Scientist: A phenylalanine flanked by methionine and aspartate marks a loop at this site on the target, a DUF3617 domain-containing protein from Sphingomonas.

The target sequence is: MNTTFLGARSVALTIAAATAAASLPTAAAAQVAGWHGRYVWEEDVGRRGGTDPGDSIAAFITYRLQVGPNAGSTGCRLEGQGLQTNKRILCTITPQRGSAIVKFYGYGPDNMFDDGYRRGQTLFTLTRGPRGITTTLQALKPSNRATPRSGTLFRRAG

The starting design, a 70-residue minibinder, is: MRKSRKPLEGEYKQTFEHDGVFIDAFFTIESGKVSYYDENGKPKEVPPRIQRVIREQVDLFIEQYHREHQ

In silico complex, binder last:
Amino acid sequence: MNTTFLGARSVALTIAAATAAASLPTAAAAQVAGWHGRYVWEEDVGRRGGTDPGDSIAAFITYRLQVGPNAGSTGCRLEGQGLQTNKRILCTITPQRGSAIVKFYGYGPDNMFDDGYRRGQTLFTLTRGPRGITTTLQALKPSNRATPRSGTLFRRAG
Amino acid sequence: MRKSRKPLEGEYKQTFEHDGVFIDAFFTIESGKVSYYDENGKPKEVPPRIQRVIREQVDLFIEQYHREHQ
């Protein structure tokens, strides 16, 4: 069984190598894919209701970030849900060495309030840390001024 | 900036906490009236103190919408 007689078979190995290379994603696509998923942040916007302590009620705003091919035309969608905060935002996401920069692209349909963002303005940055993802808010402002502008805000939910 | 006449009518969810208990209120706004339901769309009673907070916030929400979309 002598395979050395078959020098023409070197051509077959070359074909197999070319096929394997065609299956690899680009480095940029692989970095973005690592951020795909759904993220949730529940912001405590403070207490509401009567003057008695037993009557006060904390209200929350839910922020949902979706990243991936099903997150609108830009692959990034940010929604804020709660009374007086009803955001529908298309964003872009740019991976950057353990971080992802989320930038404003435009408002989606049914967005109710214009917050004055400009296209390309950085809304916030997600950073991988030892205990999960840390959010640093830039142009996106919390509804409650007491809310920290960085910390464990967005958490991966899927 | 955008001139939009999006209706205030629709389905809403707001999360609350009272006395350590978390409550998701699902409600609709139709012609300024608020109706409550559960997450499956069935009518549901909401505690009166939660309803008062929702009513106050809905009134502010409607005022802000008209102010920004006039």

How do they meet?

Colleague: That phenylalanine, the target's F113, lies against the binder's helix, while the binder's first strand pairs with the target's backbone at A58 and F60. All structures and binding outcomes here are computed rather than measured.

Scientist: Is the binder mutation Q14M neutral as far as binding goes?

Colleague: Yes, it is predicted to be neutral. On the first strand, glutamine hydrogen-bonds to the target's backbone at F60 and L83. Methionine gives that up but still rests against the target's G82, suggesting those bonds add little net benefit. The starting design stays.

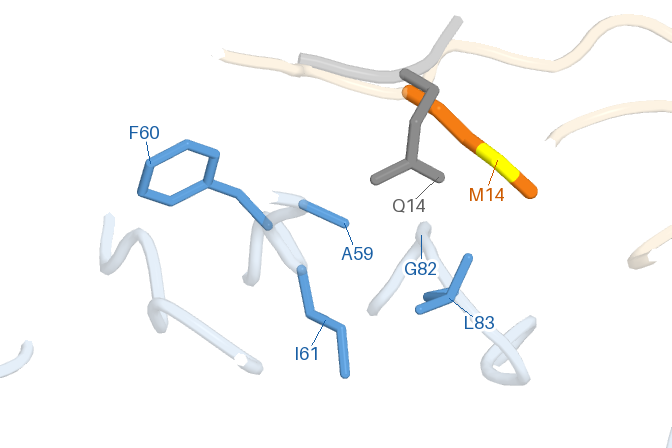
Q14M near target F60, G82 and L83, with the old side chain gray, the new one orange and target residues blue. These views use one predicted model apiece and draw its polar contacts as dashes; the text counts only contacts that most of the models share.

Scientist: What does M1K+E17M+H18N do to affinity?

Colleague: It reduces predicted affinity. On the strand, M17 keeps the backbone pairing but loses glutamate's salt bridge to target R47. N18 loses histidine's hydrogen bond to target G54 and only grazes target I57. Loop position 1 makes no lasting contact either way, so the strand losses are likelier causes.

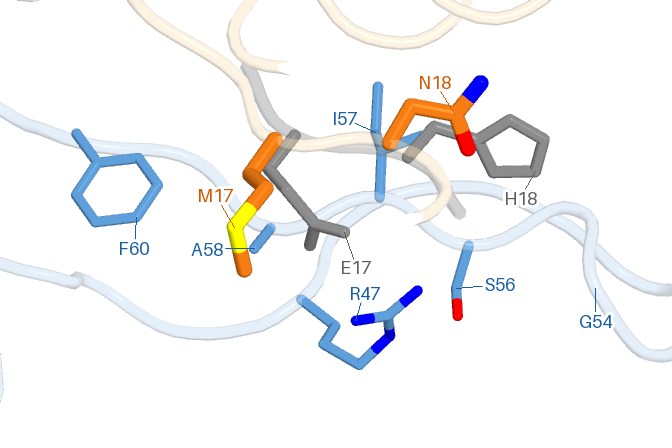
E17M and H18N beside target R47, G54, I57 and A58.

Scientist: Does Q14M+F22H+Q64R retain less affinity than the starting design?

Colleague: No, it is predicted to hold more, and becomes the best design so far. On the helix, R64 keeps glutamine's contact with target F113 and adds a salt bridge to target D115. M14 lies against target G82 and L83, while H22, on the second strand, gives up phenylalanine's contact with target F60. The new charge pair is a plausible contributor, but this variant doesn't isolate it. All three mutations carry forward.

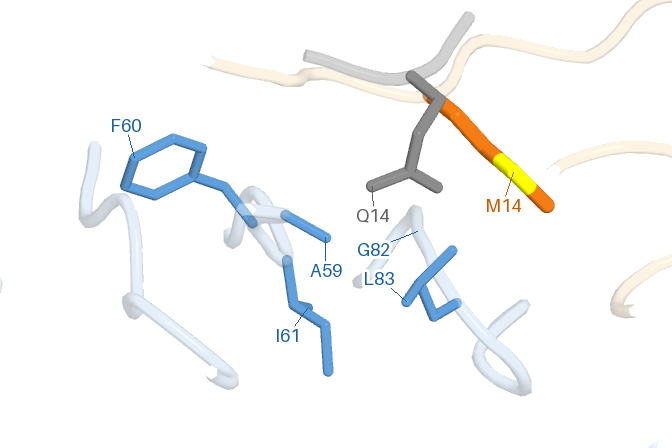
Q14M beside target F60, G82 and L83.

Scientist: Is R64V better, worse or the same as the best design so far?

Colleague: Far worse, by prediction. Valine still touches target F113, but is short and uncharged, so the bridge to target D115 disappears. The binder's Q57 also loses its hydrogen bonding to target Q84. Touching the aromatic ring apparently isn't enough.

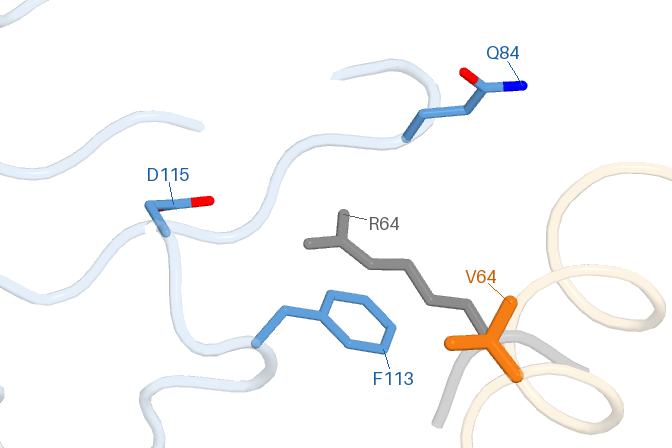
R64V with target Q84, F113 and D115.

Scientist: True or false: E17Q+R49I+Q57M would favor binding.

Colleague: False; it is expected to disfavor binding strongly. Q17 preserves the strand pairing. On the helix, I49 trades arginine's bonds to target G54 and D55 for simple packing, and M57 loses glutamine's hydrogen bonding to target Q84. Either helix mutation could be costly.

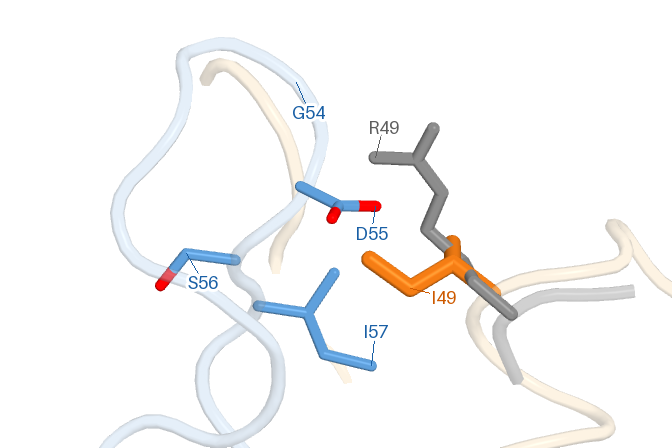
R49I beside target G54, D55, S56 and I57.

Scientist: Is F16L worth synthesizing if my goal is tighter binding?

Colleague: No, it is predicted to bind worse. This strand phenylalanine spans a hydrophobic patch of target I57, A59 and L83, and the smaller leucine no longer reaches L83. That shorter reach may matter in this background, though contacts shift elsewhere too.

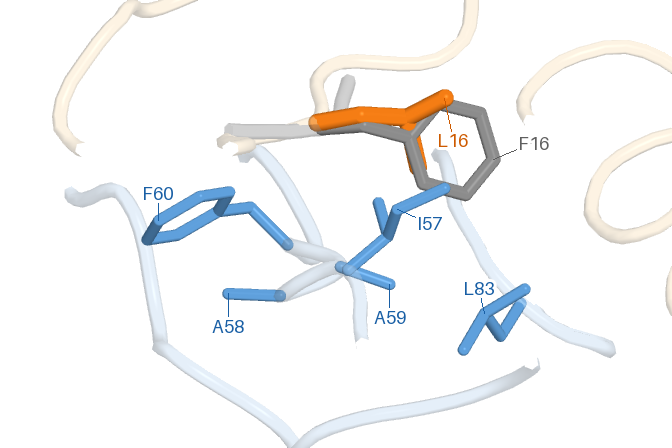
F16L near target I57, A59 and L83.

Scientist: Is R49Y+R64L+Y65I a neutral change?

Colleague: No, the prediction is that it's highly detrimental. It removes the helix arginines that pair with target D55 and D115, plus a tyrosine that skims target M112 and F113. The variant cannot be placed reliably on the target, so its new contacts are unknown.

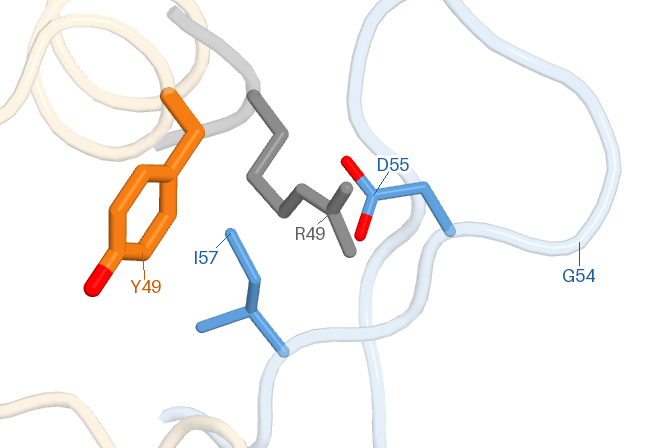
R49Y with target G54, D55 and I57.

Scientist: What does R2T+M14N+R49F do to affinity?

Colleague: It leaves predicted affinity about the same, and isn't kept. Loop position 2 has no stable contact, and N14 touches target G82 and L83 as methionine does. F49 loses the salt bridge but lies against target D55 and I57, so that bridge seems dispensable in this combination.

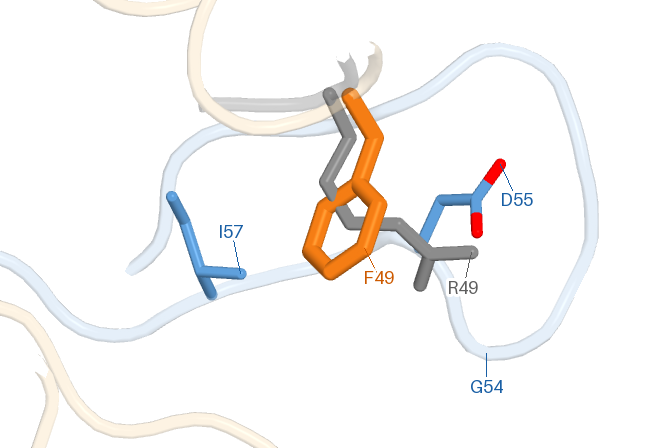
R49F next to target G54, D55 and I57.

Scientist: Does K3R+F61L+R64L retain less affinity than the best design so far?

Colleague: Yes, far less, as modelled. On the helix, F61 fits among target Q84, N86, M112 and F113, while leucine misses N86 and M112. L64 cannot pair with target D115, and loop position 3 stays out of the interface. Both helix mutations plausibly contribute.

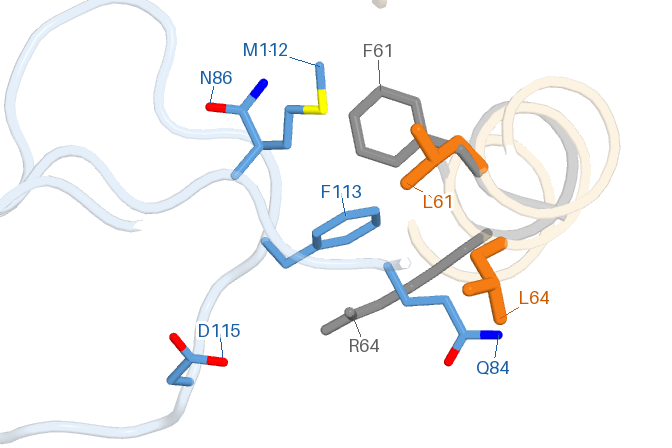
F61L and R64L among target Q84, N86, M112, F113 and D115.

Scientist: And F61S alone: better, worse or the same?

Colleague: Predicted binding is far worse. Small, polar serine only brushes target L83, Q84 and F113, giving up the ring's close packing. This part of the target appears to need a large hydrophobic side chain.

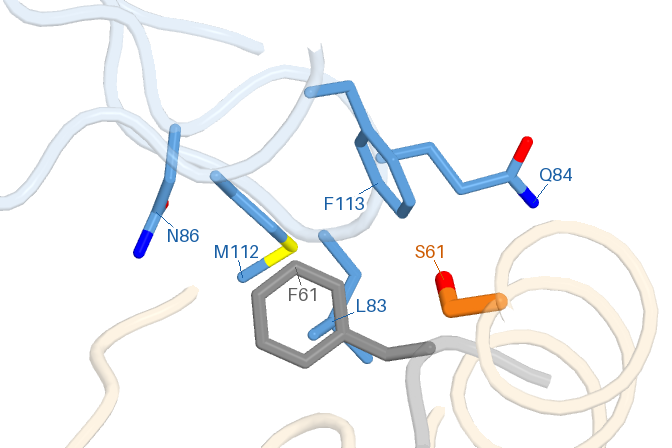
F61S with target L83, Q84, N86, M112 and F113.

Scientist: True or false: R2K+E17F+R49K would favor binding.

Colleague: False; computed binding falls sharply. K49 keeps a salt bridge to target D55, F17 keeps the strand pairing, and position 2 remains uninvolved. Binder positions 49 and 18 both lose hydrogen bonding to target G54, but the variant with F49 tolerates that loss at 49. The contacts don't clearly explain so large a drop.

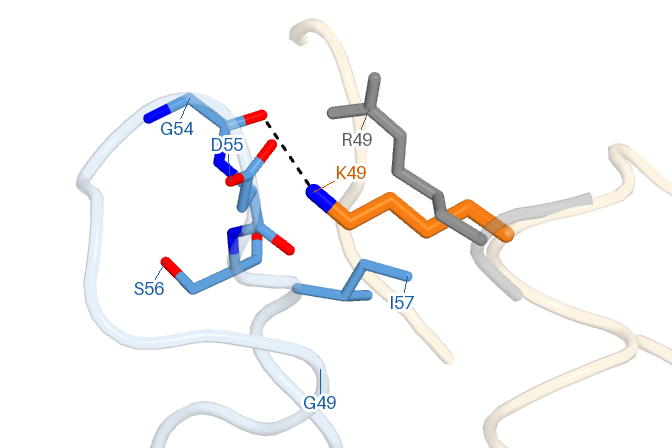
R49K near target G54, D55 and I57.

Scientist: Is H66R worth synthesizing for tighter binding?

Colleague: Yes, likely so: it is predicted to bind far better, and is carried forward in the best design so far. Neither histidine nor arginine at this helix position makes sustained contact with the target. Elsewhere, binder Y12, K13 and I50 gain contacts with target N86, Q81 and D55, respectively, while other contacts vanish. The binder may settle differently, but no direct interaction explains the gain.

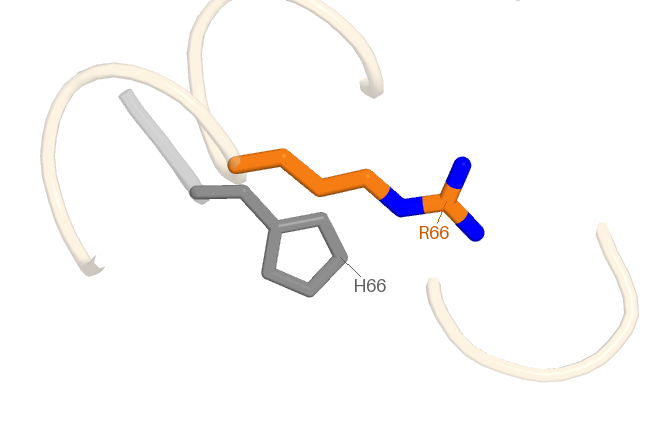
H66R, with no target residue close enough to be drawn.

Scientist: Is K13Q neutral for binding?

Colleague: Yes, it is modelled as neutral, so lysine stays. Both side chains rest against target Q81 from the first strand, suggesting that this contact doesn't need a positive charge.

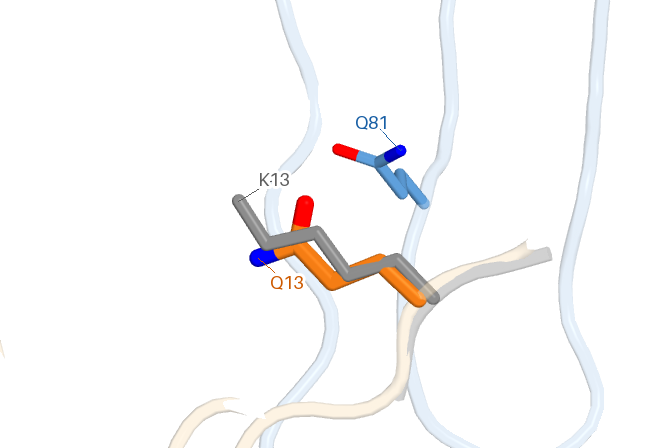
K13Q beside target Q81.

Scientist: What does Q57F do to affinity?

Colleague: It greatly reduces predicted affinity. Phenylalanine still lies against target R48 and L83, and its backbone still bonds to target Q84, but the side-chain hydrogen bond to Q84 is gone. Binder V53 and I54 also lose some packing. The position seems to suit a polar amide better than a bulky ring.

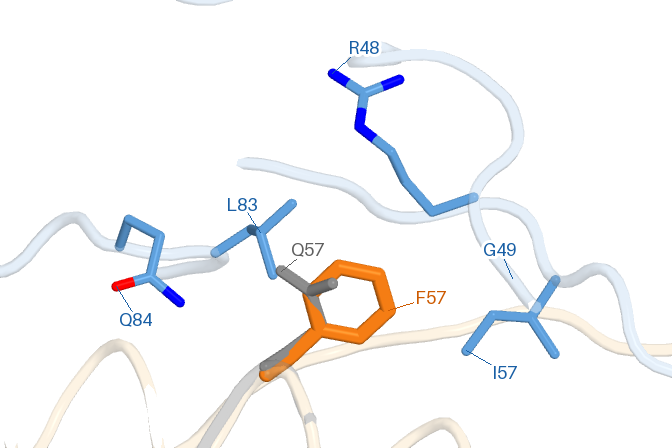
Q57F among target R48, L83 and Q84.

Scientist: Does R64M retain less affinity than the best design so far?

Colleague: Yes, it is expected to retain much less. Methionine is long and flexible and still meets target F113, but cannot form a salt bridge with target D115. Together with the valine result, this points to arginine's charged tip as the important feature.

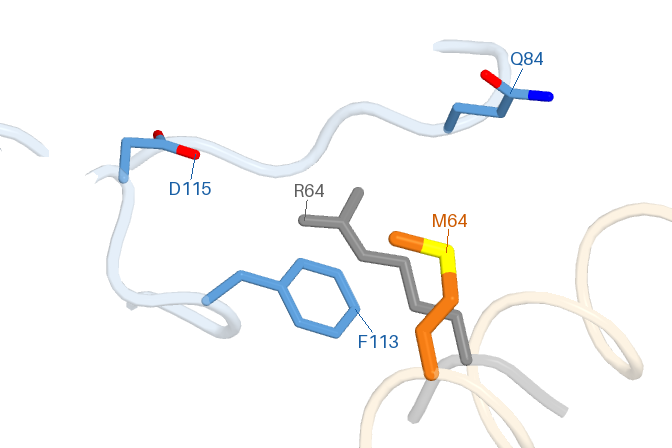
R64M near target Q84, F113 and D115.

Scientist: Is K13N+E17Y+R49D better, worse or the same?

Colleague: Far worse in the predictions. N13 adds hydrogen bonding to target Q81 and Y17 keeps the strand pairing, but D49 puts a negative charge beside target D55, where arginine offers attraction. Repulsion is a reasonable suspect, although the other mutations may share the blame.

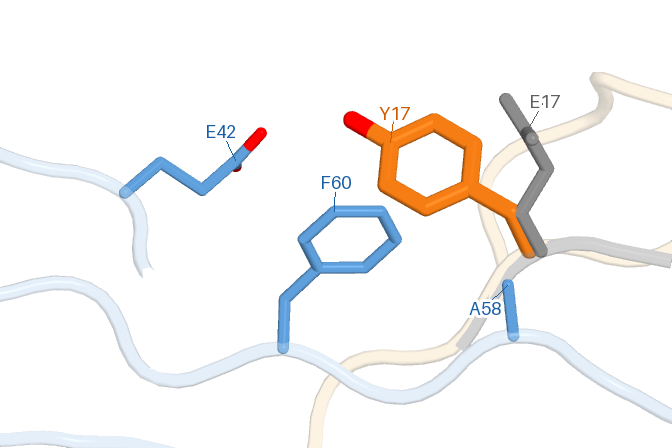
E17Y with target E42, A58 and F60.

Scientist: True or false: E17A would favor binding.

Colleague: False; predicted binding is essentially unaffected, and glutamate stays. Alanine keeps both the backbone hydrogen bonding to target A58 and the contact with target F60. This position seems to work mainly through its backbone.

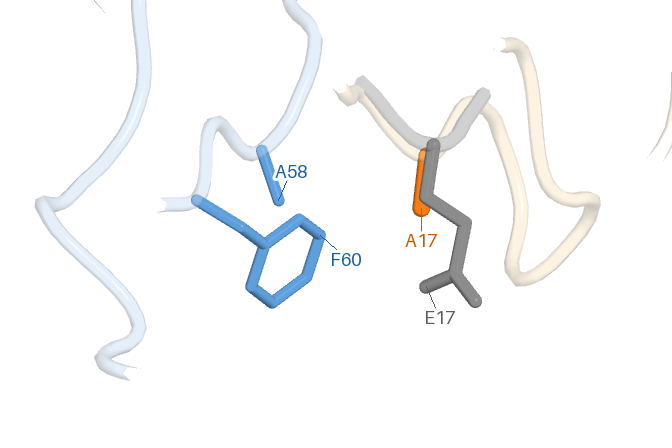
E17A beside target A58 and F60.

Scientist: Is Y12F+F16L+Y65Q worth synthesizing if I want tighter binding?

Colleague: Probably not; computed binding looks unchanged, and the variant isn't kept. On the strand, F12 retains tyrosine's contacts with target N86 and M112, and on the helix, Q65 still meets that methionine. L16 again loses target L83. The earlier penalty for F16L may be offset by its companions or by the newer background; the contacts don't say which.

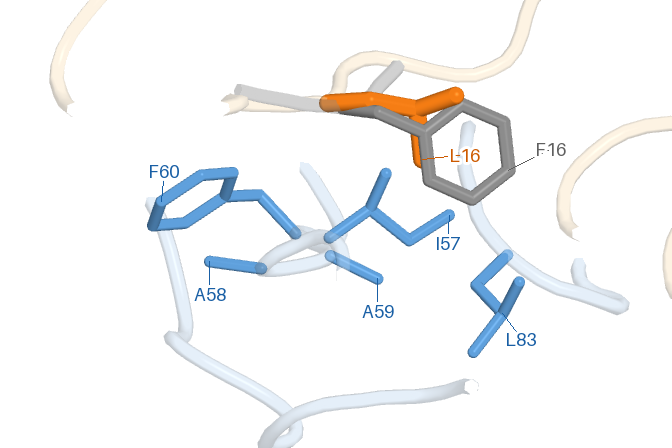
F16L with target I57, A59 and L83.

Scientist: Which design is best overall?

Colleague: The one carrying Q14M+F22H+Q64R+H66R. It is predicted to bind far better than the start, with a confidently modelled interface.

Its sequence is: MRKSRKPLEGEYKMTFEHDGVHIDAFFTIESGKVSYYDENGKPKEVPPRIQRVIREQVDLFIERYRREHQ

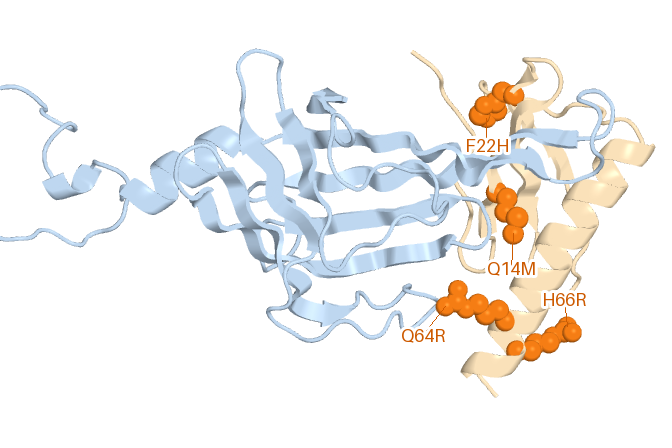
The final complex, with the target pale blue, the binder pale orange and the side chains changed by Q14M+F22H+Q64R+H66R as orange spheres.

Scientist: So what does this target want from a binder?

Colleague: The predictions favor a strand whose positions 15 and 17 pair with the backbone of target F60 and A58, alongside a helix that combines packing with specific polar contacts. That helix does best with a large aromatic at 61 against target M112 and F113, arginine at 64 to reach target D115, and glutamine at 57 to hydrogen-bond with target Q84. Arginine at binder position 66 is also favored, for unclear reasons. Phenylalanine is the safer choice at 16, over target I57, A59 and L83, while binder positions 13, 14 and 17 tolerate some substitution.

The predictions argue against shrinking the binder's F61 or replacing its R64 or Q57 with hydrophobic residues. On weaker evidence, from combined mutations, they also discourage aromatics at binder position 17 and an acidic residue at 49, facing target D55.